The target was the Mlr0862 protein from an unclassified Aureimonas, possibly a single domain of it.

Target sequence: MVKKGFETDATIDDQATSLAIEGLSFVASDTVLFNRFLRLTGLELENLRDAAGEPAFLAGVLDFIIGDETTLEEFAAHAGVRPQDVAAARRAFGTDYAESFS

Starting nanobody, numbered sequentially along the chain: QVQLQESGGGLVQAGGSLRLSCAASGNLDGAIAMGWYRQAPGKERELVAGIIYGRGTIYADSVKGRFTISRDNAKNTVYLQMNSLKPEDTAVYYCAVLGIEEDSPNPVQTYWGQGTQVTVSS

A model of the two together, with the target as the first chain:
């Protein structure tokens, strides 16, 4: 039996959202990183604005950063947080299924 | 290129209000996000409030219920209404815009204003 129309949490943490937007800015500031990001996502630059409003996309930005240890460490230092704070922010985007039972 | 100019800062007594304005010289229609950050002496710059295209507004927990971010699209201006001000709100407030310039070699850029001082006395 499905719980009360299992909804995607519309109240995604504002701090996690802010950190993901900072993540996008960080990736975009490095030409090599940004080109790799665009290549991996298949995203066209003209669609980036619409994409940035989507929680799934912002979670993907954090996944891209977390997926490379050097990138994660550099971003965390840039943002004034610890790598585990970035991981926590990522989990906030996916809390509705992966993190909610822990 | 976008240039941002903040105004509205100043000295105010605790419990008072201020309204900050951030006027943009360029087109904000393509902006991914815009908002306000603040930095107190000896502290890291921190988010205060933001508007994210397609998502809406976000706020730091410390200002929820007291501050309101808004935008006037016709004037290319972002506002921060600050009510019930506290001494711990004392900081330089910076406007920031994450924008796209497709013709630039670095097409996604963050633009910052010069900052405006807000001082809340007890």
């Amino acid at each position: 039996m499905v719980k009360k129309g299992f909804e995607t949490d519309a109240t995604i943490d504002d701090q996690a959202t802010s950190l993901a937007i900072e993540g996008l800015s960080f990736v975009a500031s490095d030409t090599v990183l940004f080109n790799r990001f665009l290549r991996l996502t298949g995203l066209e630059l003209e669609n980036l604005r619409d994409a940035a409003g989507e929680p799934a996309f912002l979670a993907g930005v954090l996944d891209f950063i977390i997926g490379d240890e050097t990138t994660l460490e550099e971003f965390a230092a840039h943002a004034g947080v610890r790598p585990q704070d970035v991981a926590a922010a990522r989990r906030a985007f996916g809390t509705d299924y992966a993190e909610s039972f822990s | 290129q976008v240039q941002l100019q903040e105004s509205g800062g100043g000295l105010v007594q605790a419990g008072g209000s201020l309204r900050l304005s951030c006027a943009a010289s360029g087109n904000l229609d393509g902006a991914i996000a815009m908002g306000w950050y603040r930095q107190a002496p000896g502290k890291e710059r921190e988010l205060v409030a933001g508007i994210i295209y397609g998502r809406g507004t976000i706020y730091a927990d410390s200002v929820k219920g007291r501050f309101t971010i808004s935008r006037d699209n016709a004037k290319n201006t972002v506002y921060l209404q600050m009510n019930s001000l506290k001494p711990e709100d004392t900081a330089v407030y910076y406007c920031a815009v994450l924008g796209i310039e497709e013709d630039s070699p670095n097409p996604v850029q963050t633009y910052w204003g010069q900052g405006t001082q807000v001082t809340v006395s007890s």

Every structure and binding outcome here was computed, and none rests on an affinity measurement.

The first trial, G30->S + I52->L, was predicted to weaken binding. In the binder's CDR1, serine settled against target R49, which glycine had only grazed, while in CDR2 leucine lay on target I21 as isoleucine had. The contacts did not explain the loss, and the starting design remained the parent.

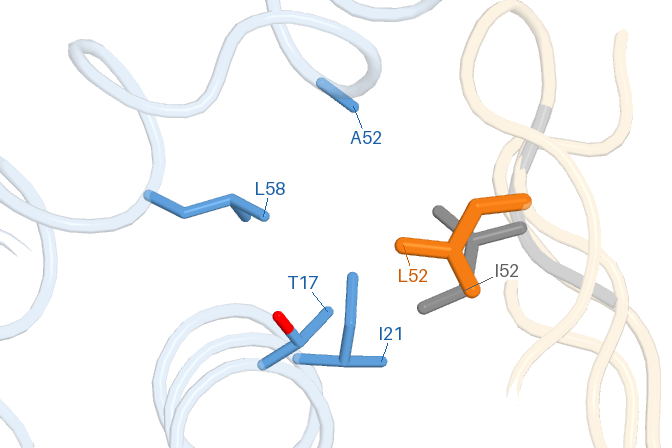
I52->L near target T17, I21, A52 and L58, with the old side chain gray, the new one orange and target residues blue. Each close-up shows one of several predicted models, with close polar atoms joined by dashes; the text counts only contacts that most of the models share.

With V108->G in CDR3, predicted affinity decreased. The valine had rested on target A28 and F34. Glycine instead formed a backbone hydrogen bond with A28, and binder P107 moved onto F34. These apparently could not make up for removing a nonpolar side chain from a nonpolar patch.

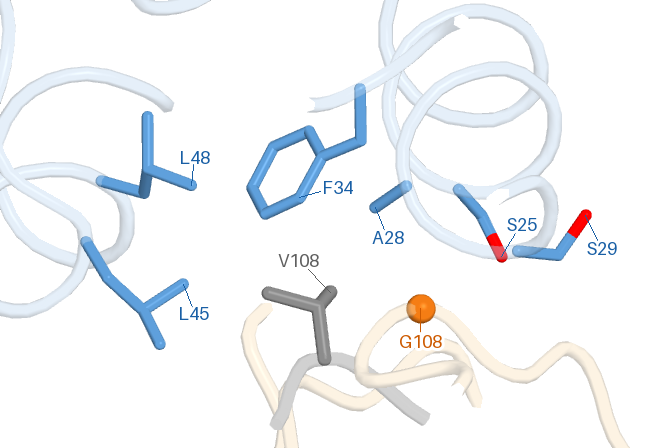
V108->G amid target S25, A28, S29, F34, L45 and L48.

Next came G30->L + T110->D, a predicted loss. Leucine only brushed target R49, and the CDR3 aspartate kept threonine's hydrogen bond to target S25. Partly burying a charge may have been costly, though the contacts showed no clear cause.

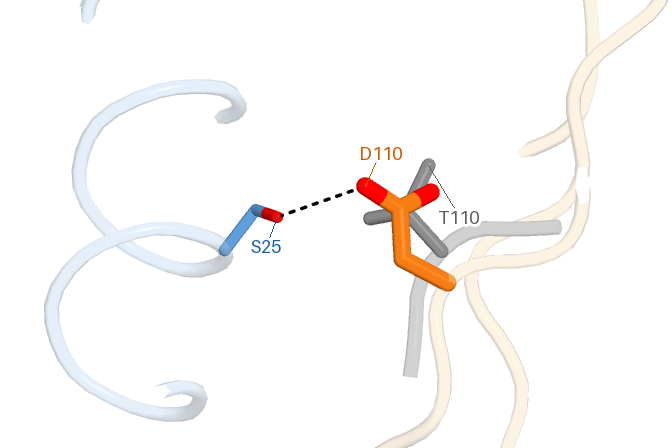
T110->D beside target S25.

Under Y59->P + P107->K, the modelled interface deteriorated sharply, and the binder could no longer be placed reliably. The backbone of Y59, in CDR2, had hydrogen-bonded to target D14, and P107 had leaned on target L45. Proline constrains a backbone and lacks an amide hydrogen, while lysine brings charge to a greasy contact, so either swap could have been responsible.

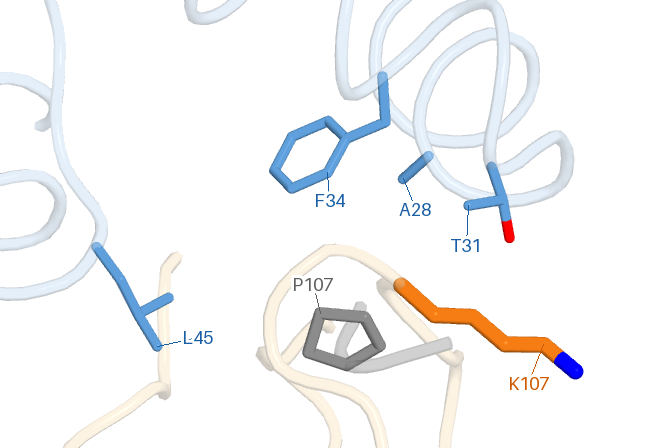
P107->K with target A28, T31, F34 and L45.

G30->Y + Y59->F left predicted affinity essentially unchanged. Even tyrosine at 30 hardly reached target R49. Phenylalanine preserved the backbone bond to target D14, suggesting that the hydroxyl at 59 was dispensable. Binder R55 picked up target T17, but the parent was kept.

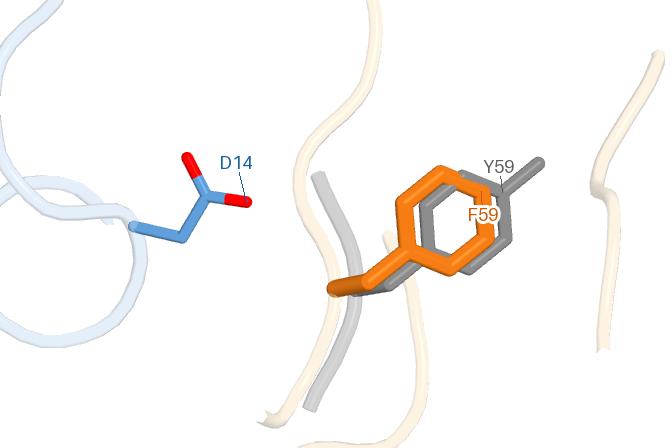
Y59->F next to target D14.

I52->T + T57->P, both in CDR2, brought a large predicted loss. I52 had covered target I21, whereas T57 had scarcely met target D14. No trustworthy pose emerged, so the cause could only be guessed: a polar threonine against I21, a proline distorting the loop, or both.

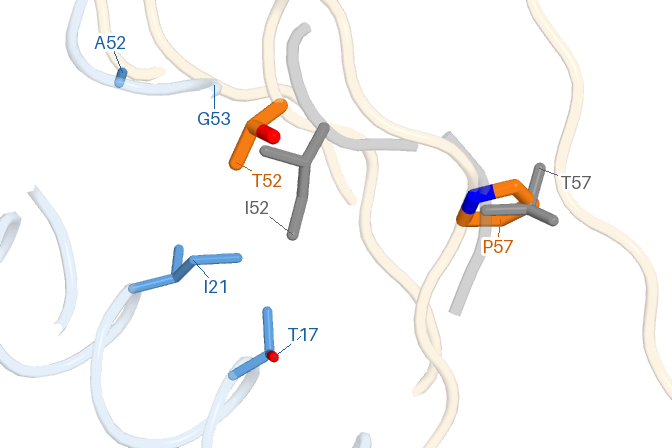
I52->T + T57->P near target T17, I21, A52 and G53.

The CDR1 pair G30->N + A31->Y was predicted to strengthen binding. Asparagine stayed at the fringe of target R49, and tyrosine retained alanine's backbone hydrogen bond to that arginine. The added contact, binder R55 on target T17, had also appeared in the previous neutral trial, so it hardly explained the gain. Perhaps the loop was steadier. Both swaps entered the new parent.

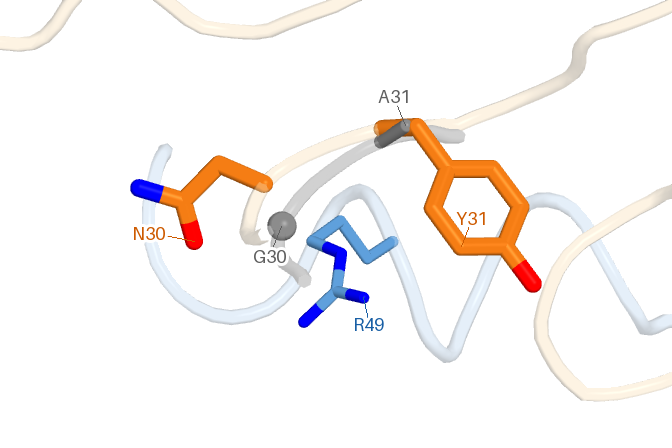
G30->N + A31->Y alongside target R49.

V108->A was predicted to diminish binding. Alanine still reached target F34 but gave up valine's contact with target A28. Together with the glycine result, this suggested that the position needed enough nonpolar bulk to fill the space beside A28.

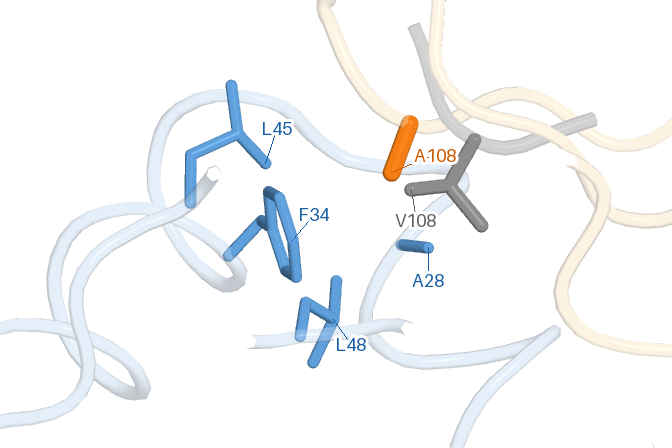
V108->A facing target A28, F34, L45 and L48.

After Y31->A + I58->W, predicted affinity decreased steeply. I58, in CDR2, had sat on target D14, T17 and S18; tryptophan lay on I12, S18 and I21, and the whole binder shifted. A31 kept its backbone bond to target R49 and, with binder M34 and I51, met target F6. Meanwhile binder A33, L47 and R55 came away from target I21, S18 and T17, respectively. The indole may have been too large for the original arrangement, although the alanine could also have contributed.

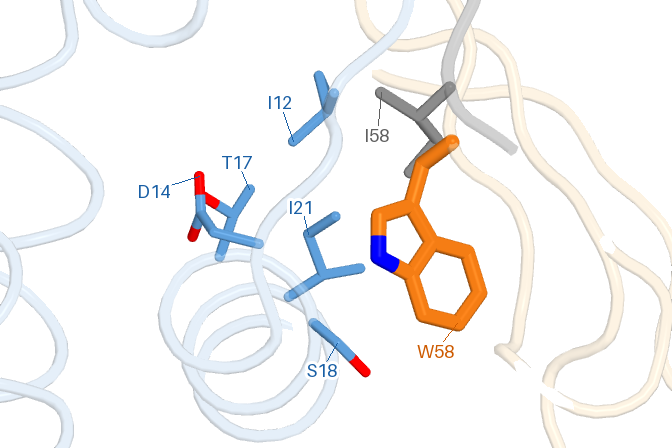
I58->W against target I12, D14, T17, S18 and I21.

The modelled interface deteriorated with Y53->I + R55->M in CDR2. Isoleucine stayed on target R49, as tyrosine had. Methionine lay against target G53 and L58, but could supply neither arginine's salt bridge to target D14 nor its hydrogen bond to T17. Binder Y31 also lost its bond to R49, and I32 and I100 slipped off target L48 and L45. The missing charge pair was a plausible cause, though it was not tested alone.

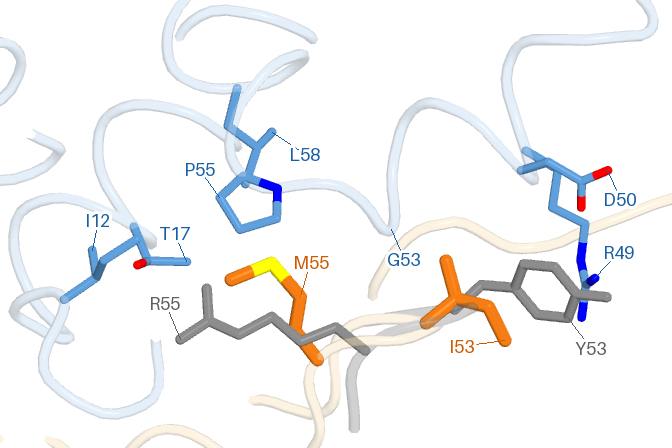
Y53->I + R55->M with target residues including T17, R49, D50, G53 and L58.

Y31->A + I58->F gave a predicted loss. The backbone bond from 31 to target R49 survived, and phenylalanine added target I21 to isoleucine's partners, D14, T17 and S18. However, binder R55 left T17, and framework R71 came close to the like-charged R49. That repulsion or the missing tyrosine may have outweighed the broader packing.

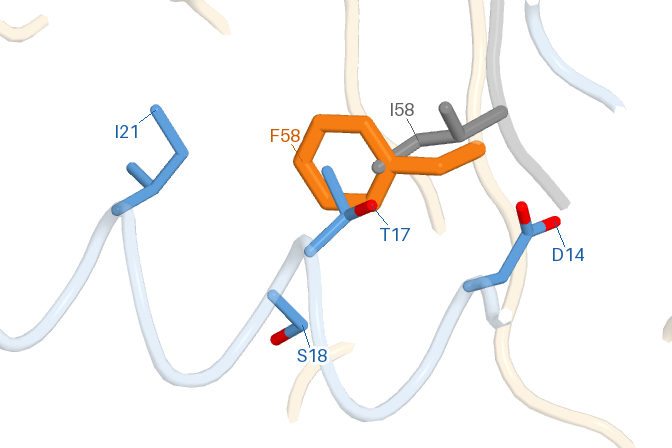
I58->F over target D14, T17, S18 and I21.

I32->T + V108->P was predicted to weaken binding greatly. In CDR1, I32 had nestled among target L24, L48 and R49, while threonine reached only A52. Proline extended valine's contacts to target L45 and L48, but its CDR3 neighbours rearranged: P107 traded L45 for F34, I100 left R49, and N106 lost its hydrogen bond to target T31. Poorer nonpolar packing at 32 and a reshaped CDR3 were both possible causes.

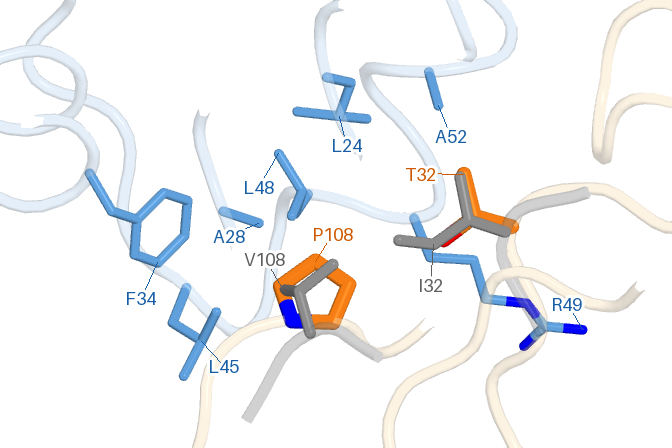
I32->T + V108->P among target L24, A28, F34, L45, L48, R49 and A52.

With L98->M + N106->R in CDR3, predicted affinity increased. Methionine lay on target L24 and S25, just as leucine had. Arginine exchanged asparagine's hydrogen bond to target T31 for one to the backbone of S29, and also rested against that serine. Arginine's reach or methionine's flexibility may have improved the fit, and the two were carried forward together.

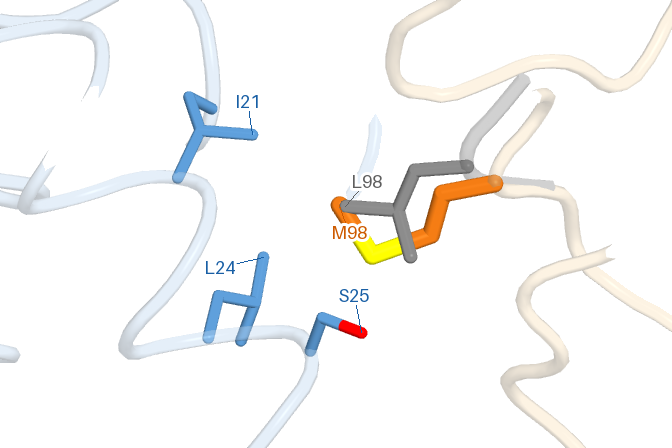
L98->M by target I21, L24 and S25.

D29->Y + I100->D was predicted to diminish binding severely. The backbone of D29, in CDR1, had hydrogen-bonded to target R49, but tyrosine made no lasting contact. I100, in CDR3, had pressed on target L45 and R49, whereas aspartate only skimmed L45. Losing a backbone anchor and putting a carboxylate beside leucine probably outweighed the packing gained by binder I32, M98 and V108.

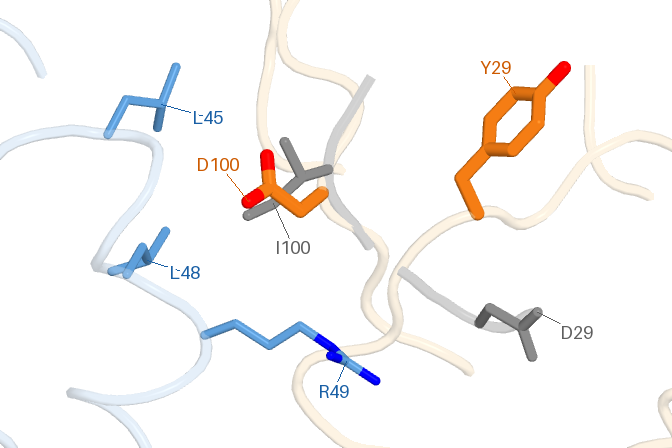
D29->Y + I100->D near target L45, L48 and R49.

Y31->F + Y59->L made no appreciable difference to predicted binding, and the parent stood. Both backbone hydrogen bonds persisted, from 31 to target R49 and from 59 to target D14. Bonds made by the main chain could evidently survive losing a hydroxyl at 31 and the whole ring at 59.

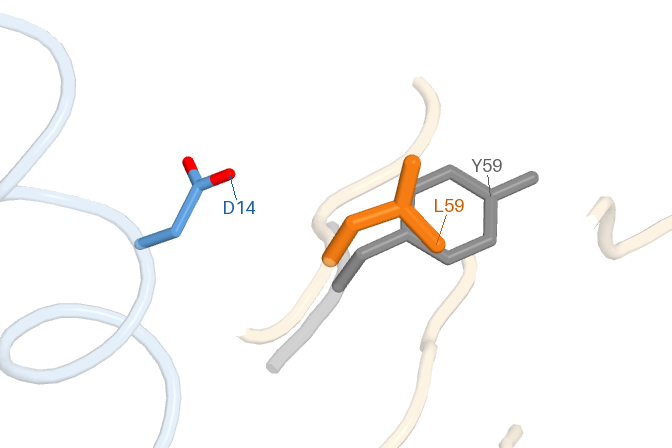
Y59->L beside target D14.

The modelled interface improved with G99->L in CDR3. Neither glycine nor leucine held a stable contact with the target, yet the neighbours gained some: binder M98 on target I21, I100 on L48, and E102 on L45. Binder I32 and V108 let go of target L48 and F34, respectively. Replacing a flexible glycine probably acted indirectly, by shaping the loop. This design became the parent.

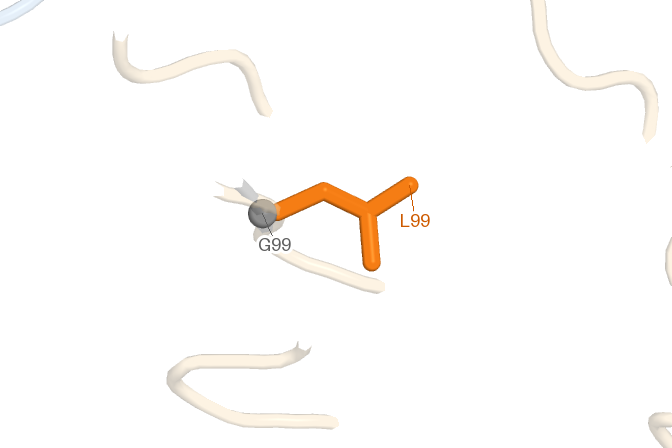
G99->L, with no target residue near enough to be drawn.

T110->Y produced a predicted loss. Threonine's hydrogen bond to target S25 gave way to simple packing by the ring, and binder E102 parted from target L45. A small hydroxyl side chain seemed to suit this serine better, particularly since aspartate, which kept the bond, had also been part of a losing pair.

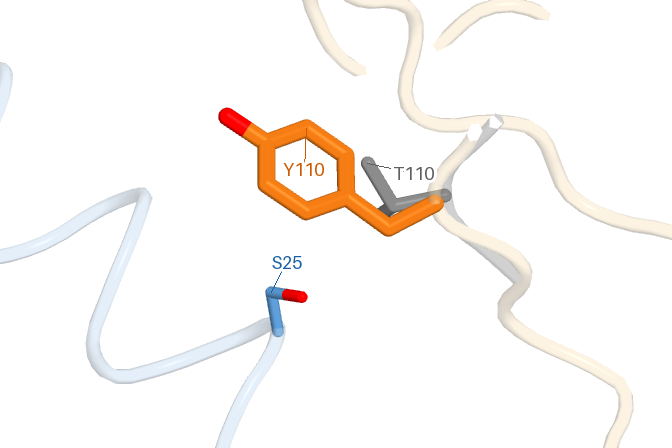
T110->Y next to target S25.

For I52->V, predicted affinity held about level. Valine maintained isoleucine's contact with target I21, and binder P107 picked up target F34. A slightly smaller, beta-branched nonpolar residue appeared sufficient here, but it did not displace the parent.

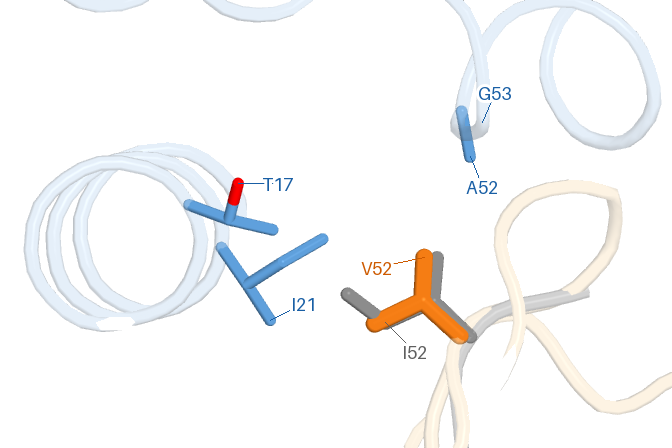
I52->V near target T17, I21, A52 and G53.

N30->D + Y31->A was predicted to weaken binding. Despite its opposite charge, aspartate remained as marginal to target R49 as asparagine, and alanine kept the backbone bond. Binder I100 lost target L45 and L48, and E102 lost E46, although I32 and V108 regained L48 and F34. Every return to alanine at 31 had accompanied a loss, hinting that the ring mattered, but each time another swap came with it.

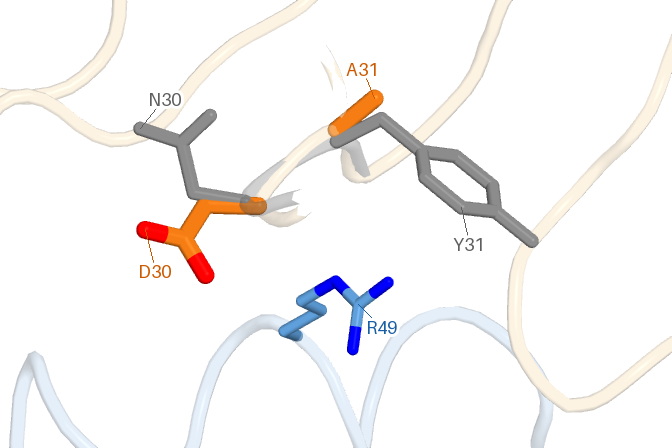
N30->D + Y31->A alongside target R49.

The best design overall carried G30->N + A31->Y + L98->M + G99->L + N106->R. Its interface was modelled with confidence, and its predicted binding was far stronger than that of the start.

Final sequence: QVQLQESGGGLVQAGGSLRLSCAASGNLDNYIAMGWYRQAPGKERELVAGIIYGRGTIYADSVKGRFTISRDNAKNTVYLQMNSLKPEDTAVYYCAVMLIEEDSPRPVQTYWGQGTQVTVSS

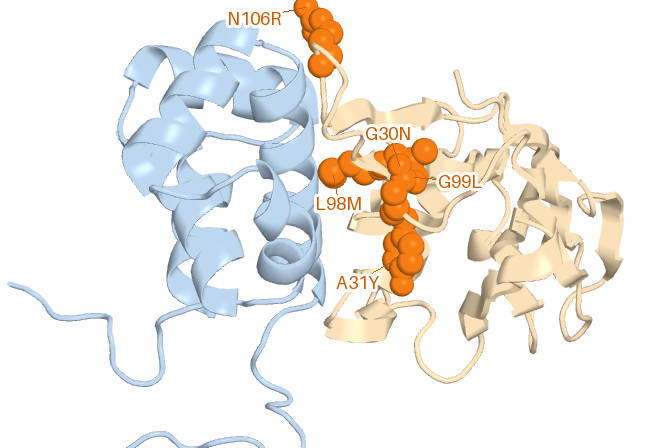
The final complex, with the target pale blue, the binder pale orange and side chains that differ from the start shown as orange spheres.

Against this target, the predictions favored nonpolar packing along the helices, held in place by polar anchors. On the binder, that meant isoleucine or valine at 52 against target I21, isoleucine at 58 over target D14, T17 and S18, and I32 and Y53 against target R49. In CDR3, it meant M98 on target I21, L24 and S25, I100 on L45, L48 and R49, P107 on L45, and V108 on A28, with leucine at 99 apparently supporting the loop.

Among the anchors, target D14 paired with the positive charges of binder R55 and framework K64, and with the backbone at 59, where tyrosine, phenylalanine and leucine all seemed acceptable. Target R49 bonded to the binder's backbone at 29 and 31, with an aromatic residue at 31 tentatively preferred. Target S25 favored threonine at 110, and the backbone of target S29 accommodated arginine from 106.

The clearest things to avoid, each predicted to be harmful on its own, were shrinking V108 and putting tyrosine at 110. Paired swaps also argued, less certainly, against prolines at 57, 59 or 108, polar or charged residues at 32, 52, 100 or 107, large rings at 58, and giving up D29 or R55.